Scientist: This site on an ABC transporter related protein from Brachyspira mixes greasy helix surfaces with loops carrying polar and charged groups. How does a nanobody suit both?

The target is: MQEVLISAKNIEKKFNKNIILKDVSLDINKGEVIALVGPNGSGKTTLINILLGILKADKGELKINIEDYKKHIGLQLQSTPFFEGYNVKDNILMFSALYDIKMSDEEIESILNKYNLNPKTPAIKLSGGEQKKLAIMIATMQNPDLLIFDEPTASLDPRERYNIKNMILELAKNNKTILFTSHDLEEVEDIASKIVFLYKGEILEKGSKEELLKKYNFDSLEKVYLHITNY

The starting nanobody is: QVQLQESGGGLVQPGGSLRLSCAASGSIDASYMNGWYRQPPGKQREWVATIAFFDLTAYADSVKGRFAISRDNAKNTVYLQMNDLKPEDTAVYYCNAKYDKTTSWGQGTQVTVSS

A model of the two together, with the target as the first chain:
């Protein structure tokens, strides 16, 4: 069953005279794991902010079909907005208050043990990989209808990337709806059920890995990407 | 870096109200967290309230139901409406803004609640 959580149609966005998104249409359907792929400056962040209703498009239509969506979308953005001076547990408690949910000490300890995070560690002392794990955990703690991850494996060593990738795969196996950005096409092939190639403010192509490989007669998404961007 | 300036503090009787404002020199977009903190006399700075992405809000137990945080992104201003003030609310109140990996703090505004 295809339930549309967010529908964006014919989105145009410009800043001053610079057109950032030209005529972008995208649906996020329940249960999809969508990879939004493109280089820096392709419009990925702008499109995400429009899909979230944070930024208003200059043209086009946006429909968000998530009841009380501000409490039911989980975000891990490029920056990690932790409360400085507070430890891991305190940050979880503060975000649970933001989401208006209650978590027992036992629930918090169980989740932290699962992700190998020490509740007493100051958040600013966490490694980059640990910060990403905490951010993803915070994004998921209210059991949201939609998860959005912005470059979740960027700047991590191979072990940390593997751990984060597996966290995302586990969420996908539990039928979570996920939109993530990436420029690592191997990662995208492993995770995504639907790929959206954004380039210079336009969606050049979208579909499953199987559909795209078959359409272009290639054996990797990298070859598809190079072909559709004239590389 | 964003510069922040608080205003609206003063002397007020118990049960009274004040509205604090925190004006920012730059955008305080919905993608960031803004907070109010206070430093009571002789004590460490403590958290009061936060407004985060999607305008989600949270409050310290000591002020819940009495204080309300809000923001006006068009004016780059964060507000703290303080009602039913108690002597325990006497403190220097600071706002902050979290943008990316940095936190900007204001200079503080004094709130004094006394008979």
């Amino acid at each position: 069953m295809q339930e549309v959580l967010i529908s964006a149609k014919n989105i145009e966005k410009k800043f001053n005279k610079n057109i950032i998104l030209k005529d972008v249409s995208l649906d996020i359907n329940k249960g999809e794991v969508i990879a939004l792929v493109g280089p820096n400056g392709s419009g990925k962040t702008t499109l995400i902010n429009i899909l979230l209703g944070i930024l208003k498009a200059d043209k086009g239509e946006l429909k968000i079909n998530i009841e009380d969506y501000k409490k039911h979308i989980g975000l891990q953005l490029q920056s990690t907005p932790f409360f400085e001076g507070y430890n891991v547990k305190d940050n979880i408690l503060m975000f649970s208050a933001l989401y208006d949910i209650k978590m027992s000490d036992e629930e918090i300890e169980s989740i932290l043990n699962k992700y190998n995070l020490n509740p007493k560690t100051p958040a600013i002392k966490l490694s980059g990989g640990e910060q990403k794990k905490l951010a993803i955990m915070i994004a998921t703690m209210q059991n949201p209808d939609l998860l959005i991850f912005d470059e979740p494996t960027a700047s991590l060593d191979p072990r940390e990337r593997y751990n984060i990738k597996n966290m995302i795969l586990e969420l996908a196996k539990n039928n979570k709806t996920i939109l993530f950005t990436s420029h690592d096409l191997e990662e995208v092939e492993d995770i995504a059920s639907k790929i959206v190639f954004l380039y210079k403010g336009e969606i050049l192509e979208k579909g499953s890995k199987e559909e795209l490989l078959k359409k272009y007669n290639f054996d990797s998404l990298e070859k598809v990407y190079l072909h559709i961007t004239n590389y | 870096q964003v510069q922040l300036q608080e205003s609206g503090g003063g002397l007020v009787q118990p049960g009274g109200s004040l509205r604090l404002s925190c004006a920012a020199s730059g955008s305080i977009d919905a993608s960031y967290m803004n907070g109010w903190y206070r430093q009571p006399p002789g004590k460490q700075r403590e958290w009061v309230a936060t407004i985060a992405f999607f305008d989600l809000t949270a409050y310290a137990d000591s002020v819940k139901g009495r204080f309300a945080i809000s923001r006006d992104n068009a004016k780059n201003t964060v507000y703290l409406q303080m009602n039913d003030l108690k002597p325990e609310d006497t403190a220097v109140y600071y706002c902050n803004a979290k943008y990316d990996k940095t936190t900007s703090w204001g200079q503080g505004t004094q709130v004094t609640v006394s008979s």

Colleague: All structures and binding effects here are predicted, and none is measured. Numbering runs sequentially along each chain. Edits are to the binder, and each variant is compared with the reference, the best design so far.

Scientist: Could A58Y give the binder a tighter hold?

Colleague: No, a much looser hold is predicted. In CDR2, A58 rests against target A97 and L98. Tyrosine also reaches target F83 and M94, but binder A52 and L56 lose contacts, suggesting that the ring displaces its neighbours.

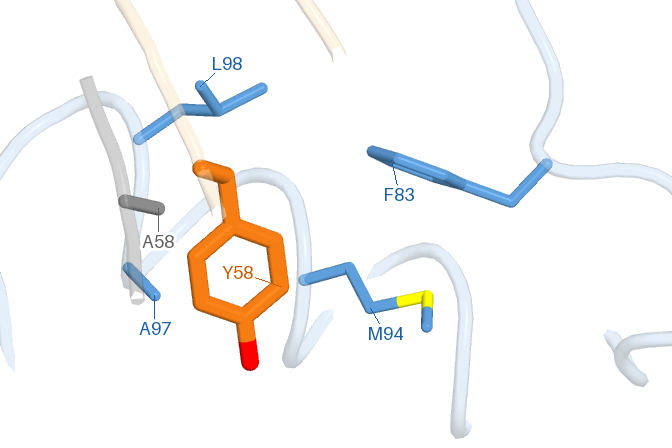
A58Y beside target F83, M94, A97 and L98, with the old side chain gray, the new one orange and the target's residues blue. Here and below, any dashes link polar atoms that lie close in one sampled model; only those that persist from model to model count as bonds in the text.

Scientist: Is F53Y + L56Y + D100N expected to increase affinity?

Colleague: No, a large decrease is expected. In CDR2, Y53 hydrogen-bonds to target Y99, and Y56 to the backbone of target K70, while N100 in CDR3 stays marginal. Binder F54 and A58 lose nonpolar contacts, perhaps outweighing those bonds.

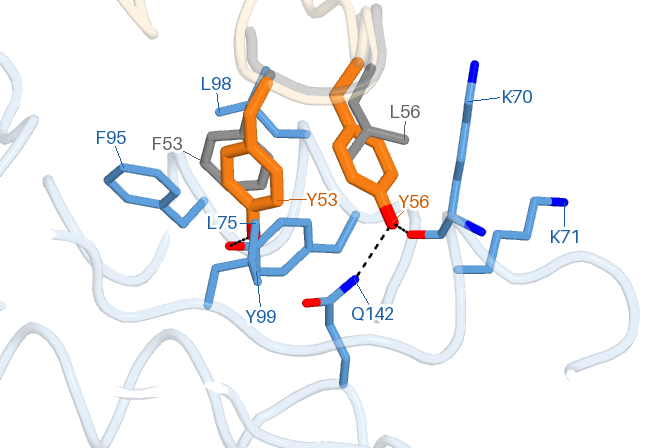
L56Y and F53Y near target K70, L75 and Y99.

Scientist: Would F53P + K98R tighten or loosen the grip?

Colleague: Loosen it greatly, by prediction. Proline only grazes target L75, where the ring sat. In CDR3, arginine keeps the salt bridge to target E84 but loses the hydrogen bond to target F82's backbone. Either could be responsible.

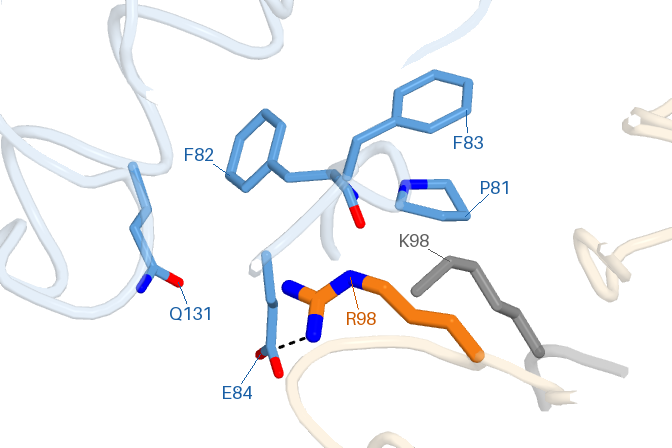
K98R near target F82 and E84.

Scientist: Could K98H + D100T + T102S strengthen the hold?

Colleague: Yes, a tighter hold is predicted, and this becomes the reference. H98 gives up lysine's polar bonds to lie against target P81. T100, replacing a barely engaged aspartate, meets target T45 and pairs backbones with target S79, which S102 just brushes. Binder Y32 and Y37 also gain hydrogen bonds. CDR3 may simply sit better, though no edit is isolated.

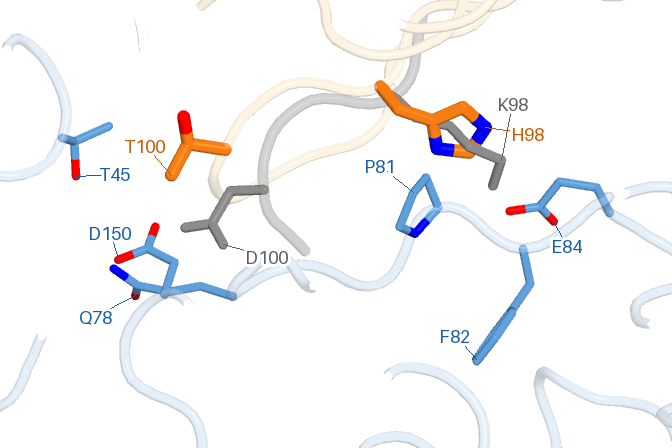
D100T and K98H near target T45, P81 and E84, with the old binder laid onto the new pose.

Scientist: Is F53N + T57D expected to raise affinity?

Colleague: No, a steep fall is expected. Asparagine largely abandons the ring's contacts with target I54 and L75, and D57 puts a charge near target L98. Both probably suit these greasy surroundings poorly.

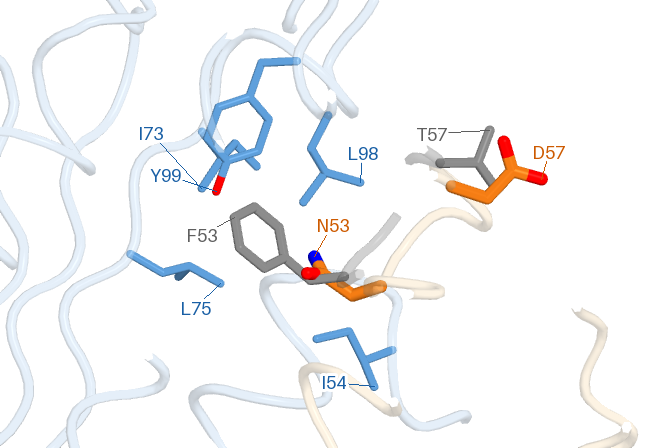
F53N and T57D near target I54, L75 and L98.

Scientist: Would Y32M + F53V + H98Y tighten or loosen the grip?

Colleague: Loosen it, in the model. In CDR1, methionine loses Y32's hydrogen bond to target N49 and its nonpolar contacts. V53 keeps target L75 but not I54, and Y98 still meets target P81. Binder T100's backbone pairing also disappears, so several losses may add up.

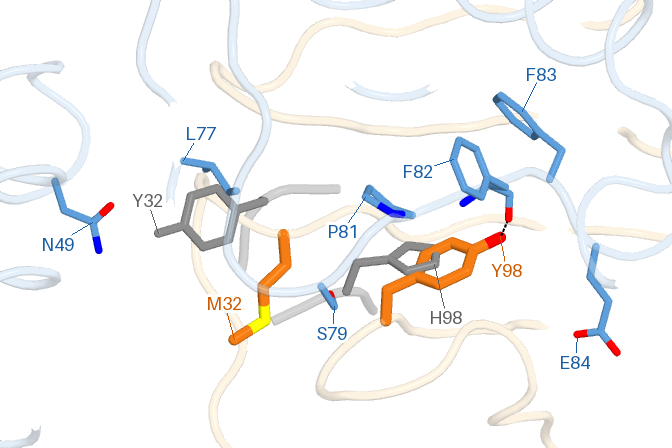
Y32M and H98Y near target N49, L77 and P81.

Scientist: Could A58L give a tighter hold?

Colleague: Yes, a tighter hold is predicted, and it joins the reference. Leucine keeps target A97 and L98 and adds M94, while binder Y99 gains a backbone hydrogen bond to target S79. Leucine seems to fill space that alanine leaves empty, without tyrosine's awkward bulk.

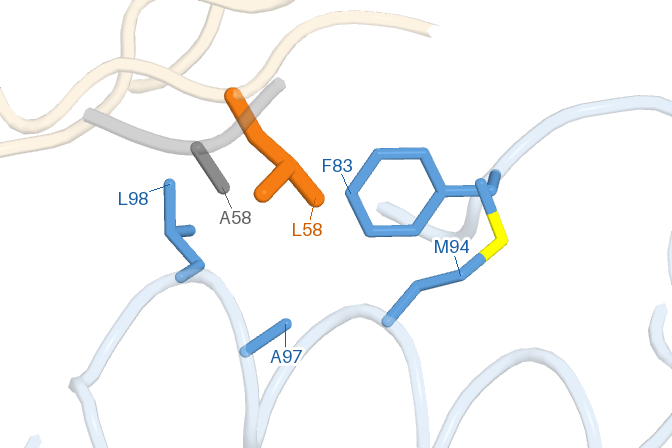
A58L beside target M94, A97 and L98.

Scientist: Is A30G + F54L expected to increase affinity?

Colleague: No, a large decrease is expected. Binder F54 lies against target Y69, K70 and I73, whereas leucine retains only K70. G30 remains peripheral but might make CDR1 floppier.

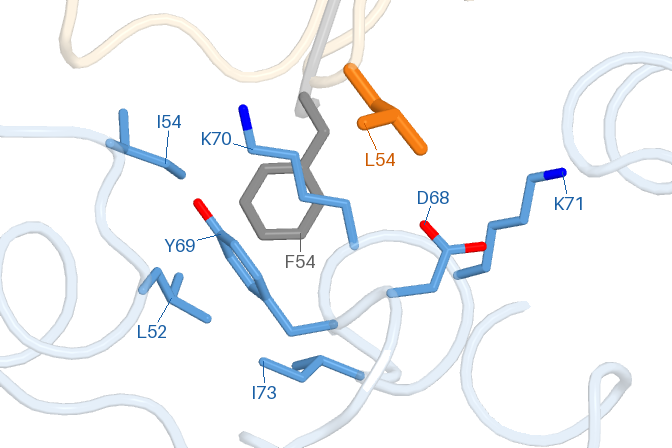
F54L near target Y69, K70 and I73.

Scientist: Would T50R tighten or loosen the grip?

Colleague: Loosen it sharply, the prediction says. Like threonine, this CDR2 arginine touches target F83, and it adds hydrogen bonds to the backbone of target P81 and F82. But binder M33 loses target F83, and binder W47 loses target Y86. A long, charged side chain probably disrupts this aromatic patch.

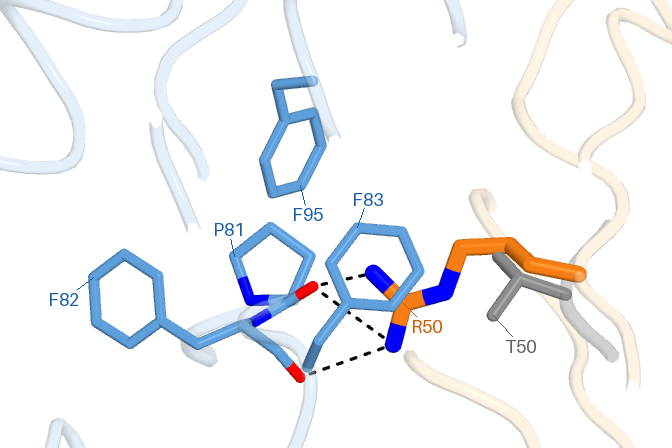
T50R near target P81, F82 and F83.

Scientist: Could Y32T + F54I strengthen the hold?

Colleague: No, a looser hold is predicted. Isoleucine keeps the ring's partners and adds target L52, I54 and L75, but T32 loses target N49, L75 and L77. The pose shifts, and binder Y37 leaves target E84. These losses may outweigh the gains.

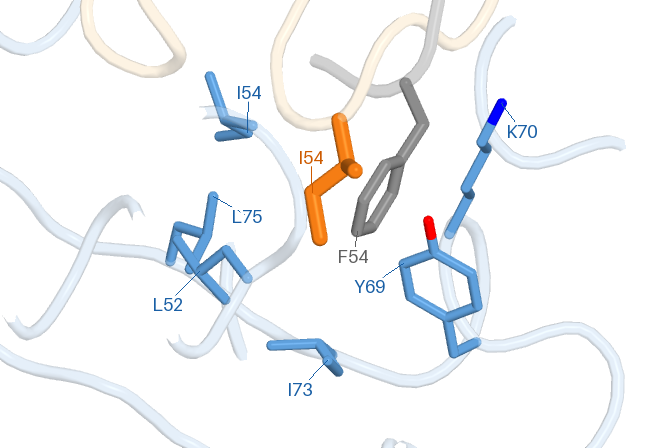
F54I among target L52, I54, K70 and L75.

Scientist: Is I28N + L56N expected to raise affinity?

Colleague: Yes, an increase is expected, making this the reference. N28 in CDR1 still touches target F15. N56 trades leucine's contacts with target L98 and Y99 for a hydrogen bond to the L98 backbone. Binder D29 replaces Y32 in bonding to target N49, Y32 bonds to target S79, and framework R45 forms a salt bridge with target E84. This polar rearrangement may explain the gain, which belongs to the pair.

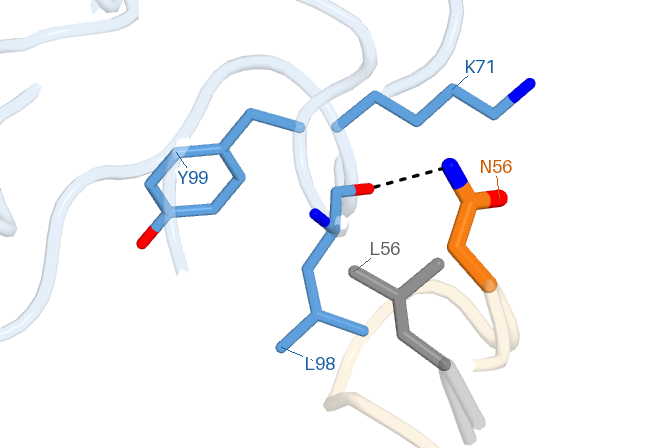
L56N near target K71, L98 and Y99.

Scientist: Would M33W tighten or loosen the grip?

Colleague: Neither, likely, so the reference keeps methionine. This CDR1 tryptophan retains target P81 and F95 and swaps F83 for L98, while binder L58 picks up target F83. The predicted contacts seem mostly redistributed.

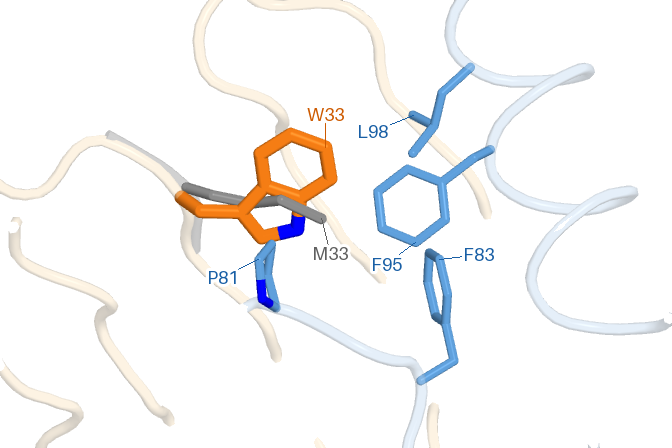
M33W among target P81, F83, F95 and L98.

Scientist: Could Y32W + F54Y + Y99W give a tighter hold?

Colleague: No, a looser hold is predicted. W32 covers more nonpolar surface but loses the hydrogen bond to target S79. Y54 loses target L98, and W99 keeps its backbone bond. The extra bulk apparently fails to compensate.

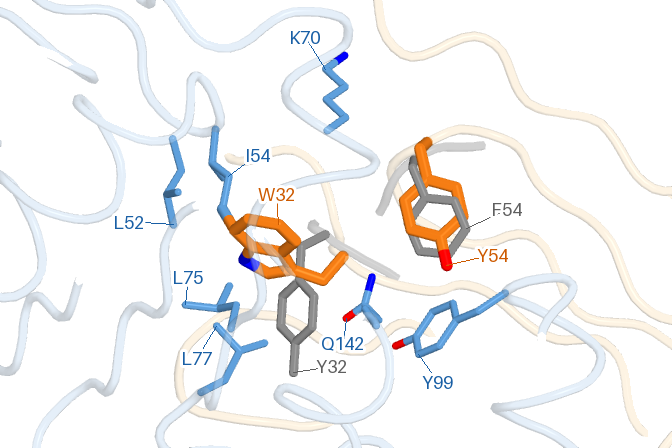
F54Y and Y32W near target K70, L77 and Y99.

Scientist: Is K101T expected to increase affinity?

Colleague: No real change is expected, and lysine stays. This CDR3 position trades contact with target T45 for Q78, suggesting that its charge matters little.

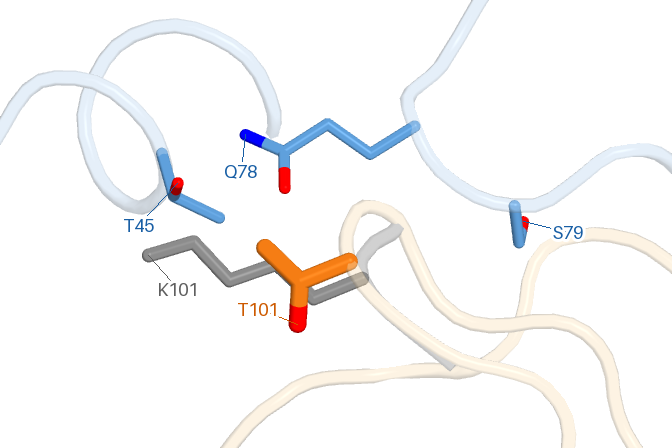
K101T near target T45 and Q78.

Scientist: Would N28L + T100V tighten or loosen the grip?

Colleague: Loosen it, by prediction. L28 leaves target F15. Valine resembles threonine and still meets target T45 and L77, but lacks the hydroxyl. The hydrogen bond to target N49 vanishes, as does backbone pairing with target Q78 and S79. The hydroxyl may anchor the loop, though both edits could contribute.

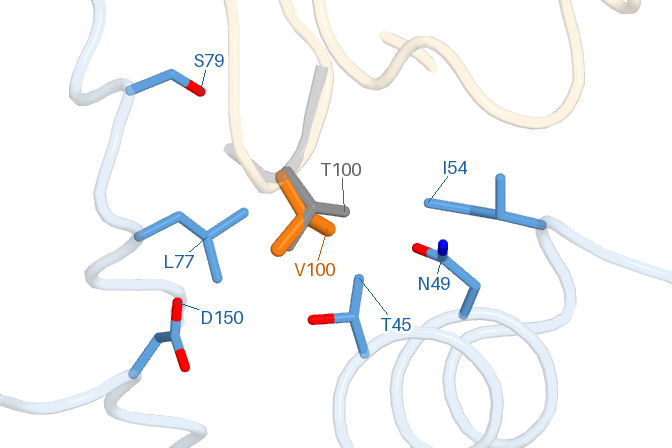
T100V near target T45, N49, L77 and S79.

Scientist: Could D29T + Y32R + T103N strengthen the hold?

Colleague: No, a far looser hold is predicted. T29 loses target N49 and I54, R32 loses target L77 and S79, and N103 in CDR3 stays marginal. The pose shifts and binder R45's salt bridge breaks, plausibly because CDR1 has lost its footing.

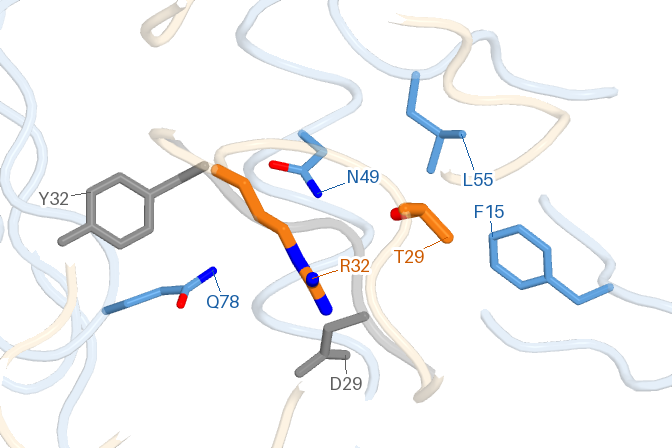
Y32R and D29T near target N49 and Q78, with the old binder laid onto the new pose.

Scientist: Which design comes out best?

Colleague: The one carrying I28N + L56N + A58L + K98H + D100T + T102S. Its modelled interface is confident, and it is predicted to bind far better than the start.

Its sequence is: QVQLQESGGGLVQPGGSLRLSCAASGSNDASYMNGWYRQPPGKQREWVATIAFFDNTLYADSVKGRFAISRDNAKNTVYLQMNDLKPEDTAVYYCNAHYTKSTSWGQGTQVTVSS

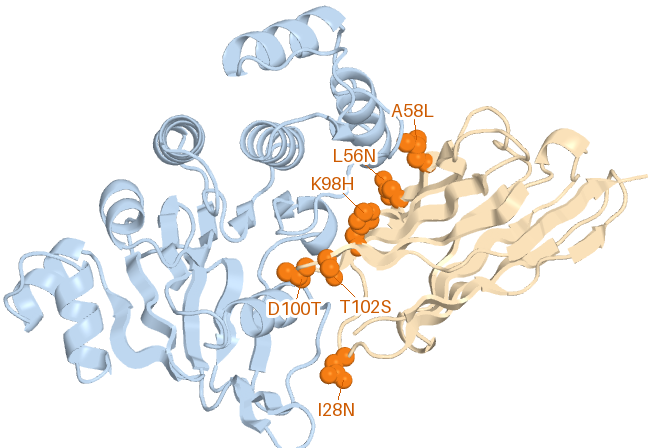
The final complex, with the target pale blue, the binder pale orange and side chains that differ from the start as orange spheres.

Scientist: So what does this target want from a binder?

Colleague: The predictions favor fitted nonpolar side chains over the greasy surfaces. Binder L58 covers target M94, A97 and L98, while binder M33, W47 and the small T50 surround target F83. They also favor phenylalanine at binder 53 and 54, around target K70, and tyrosine at 32, against target L77 and S79. Every variant replacing one of those rings fares worse, although always with other edits present.

Polar groups are favored where they find partners: binder D29 and T100 at target N49, binder N56 at the target L98 backbone, and binder Y37 and R45 at target E84. CDR3 does best with H98 against target P81 and its backbone paired along target Q78 and S79.

The predictions argue against tyrosine at binder 58, arginine at 50, and new contacts that come at the expense of neighbouring ones.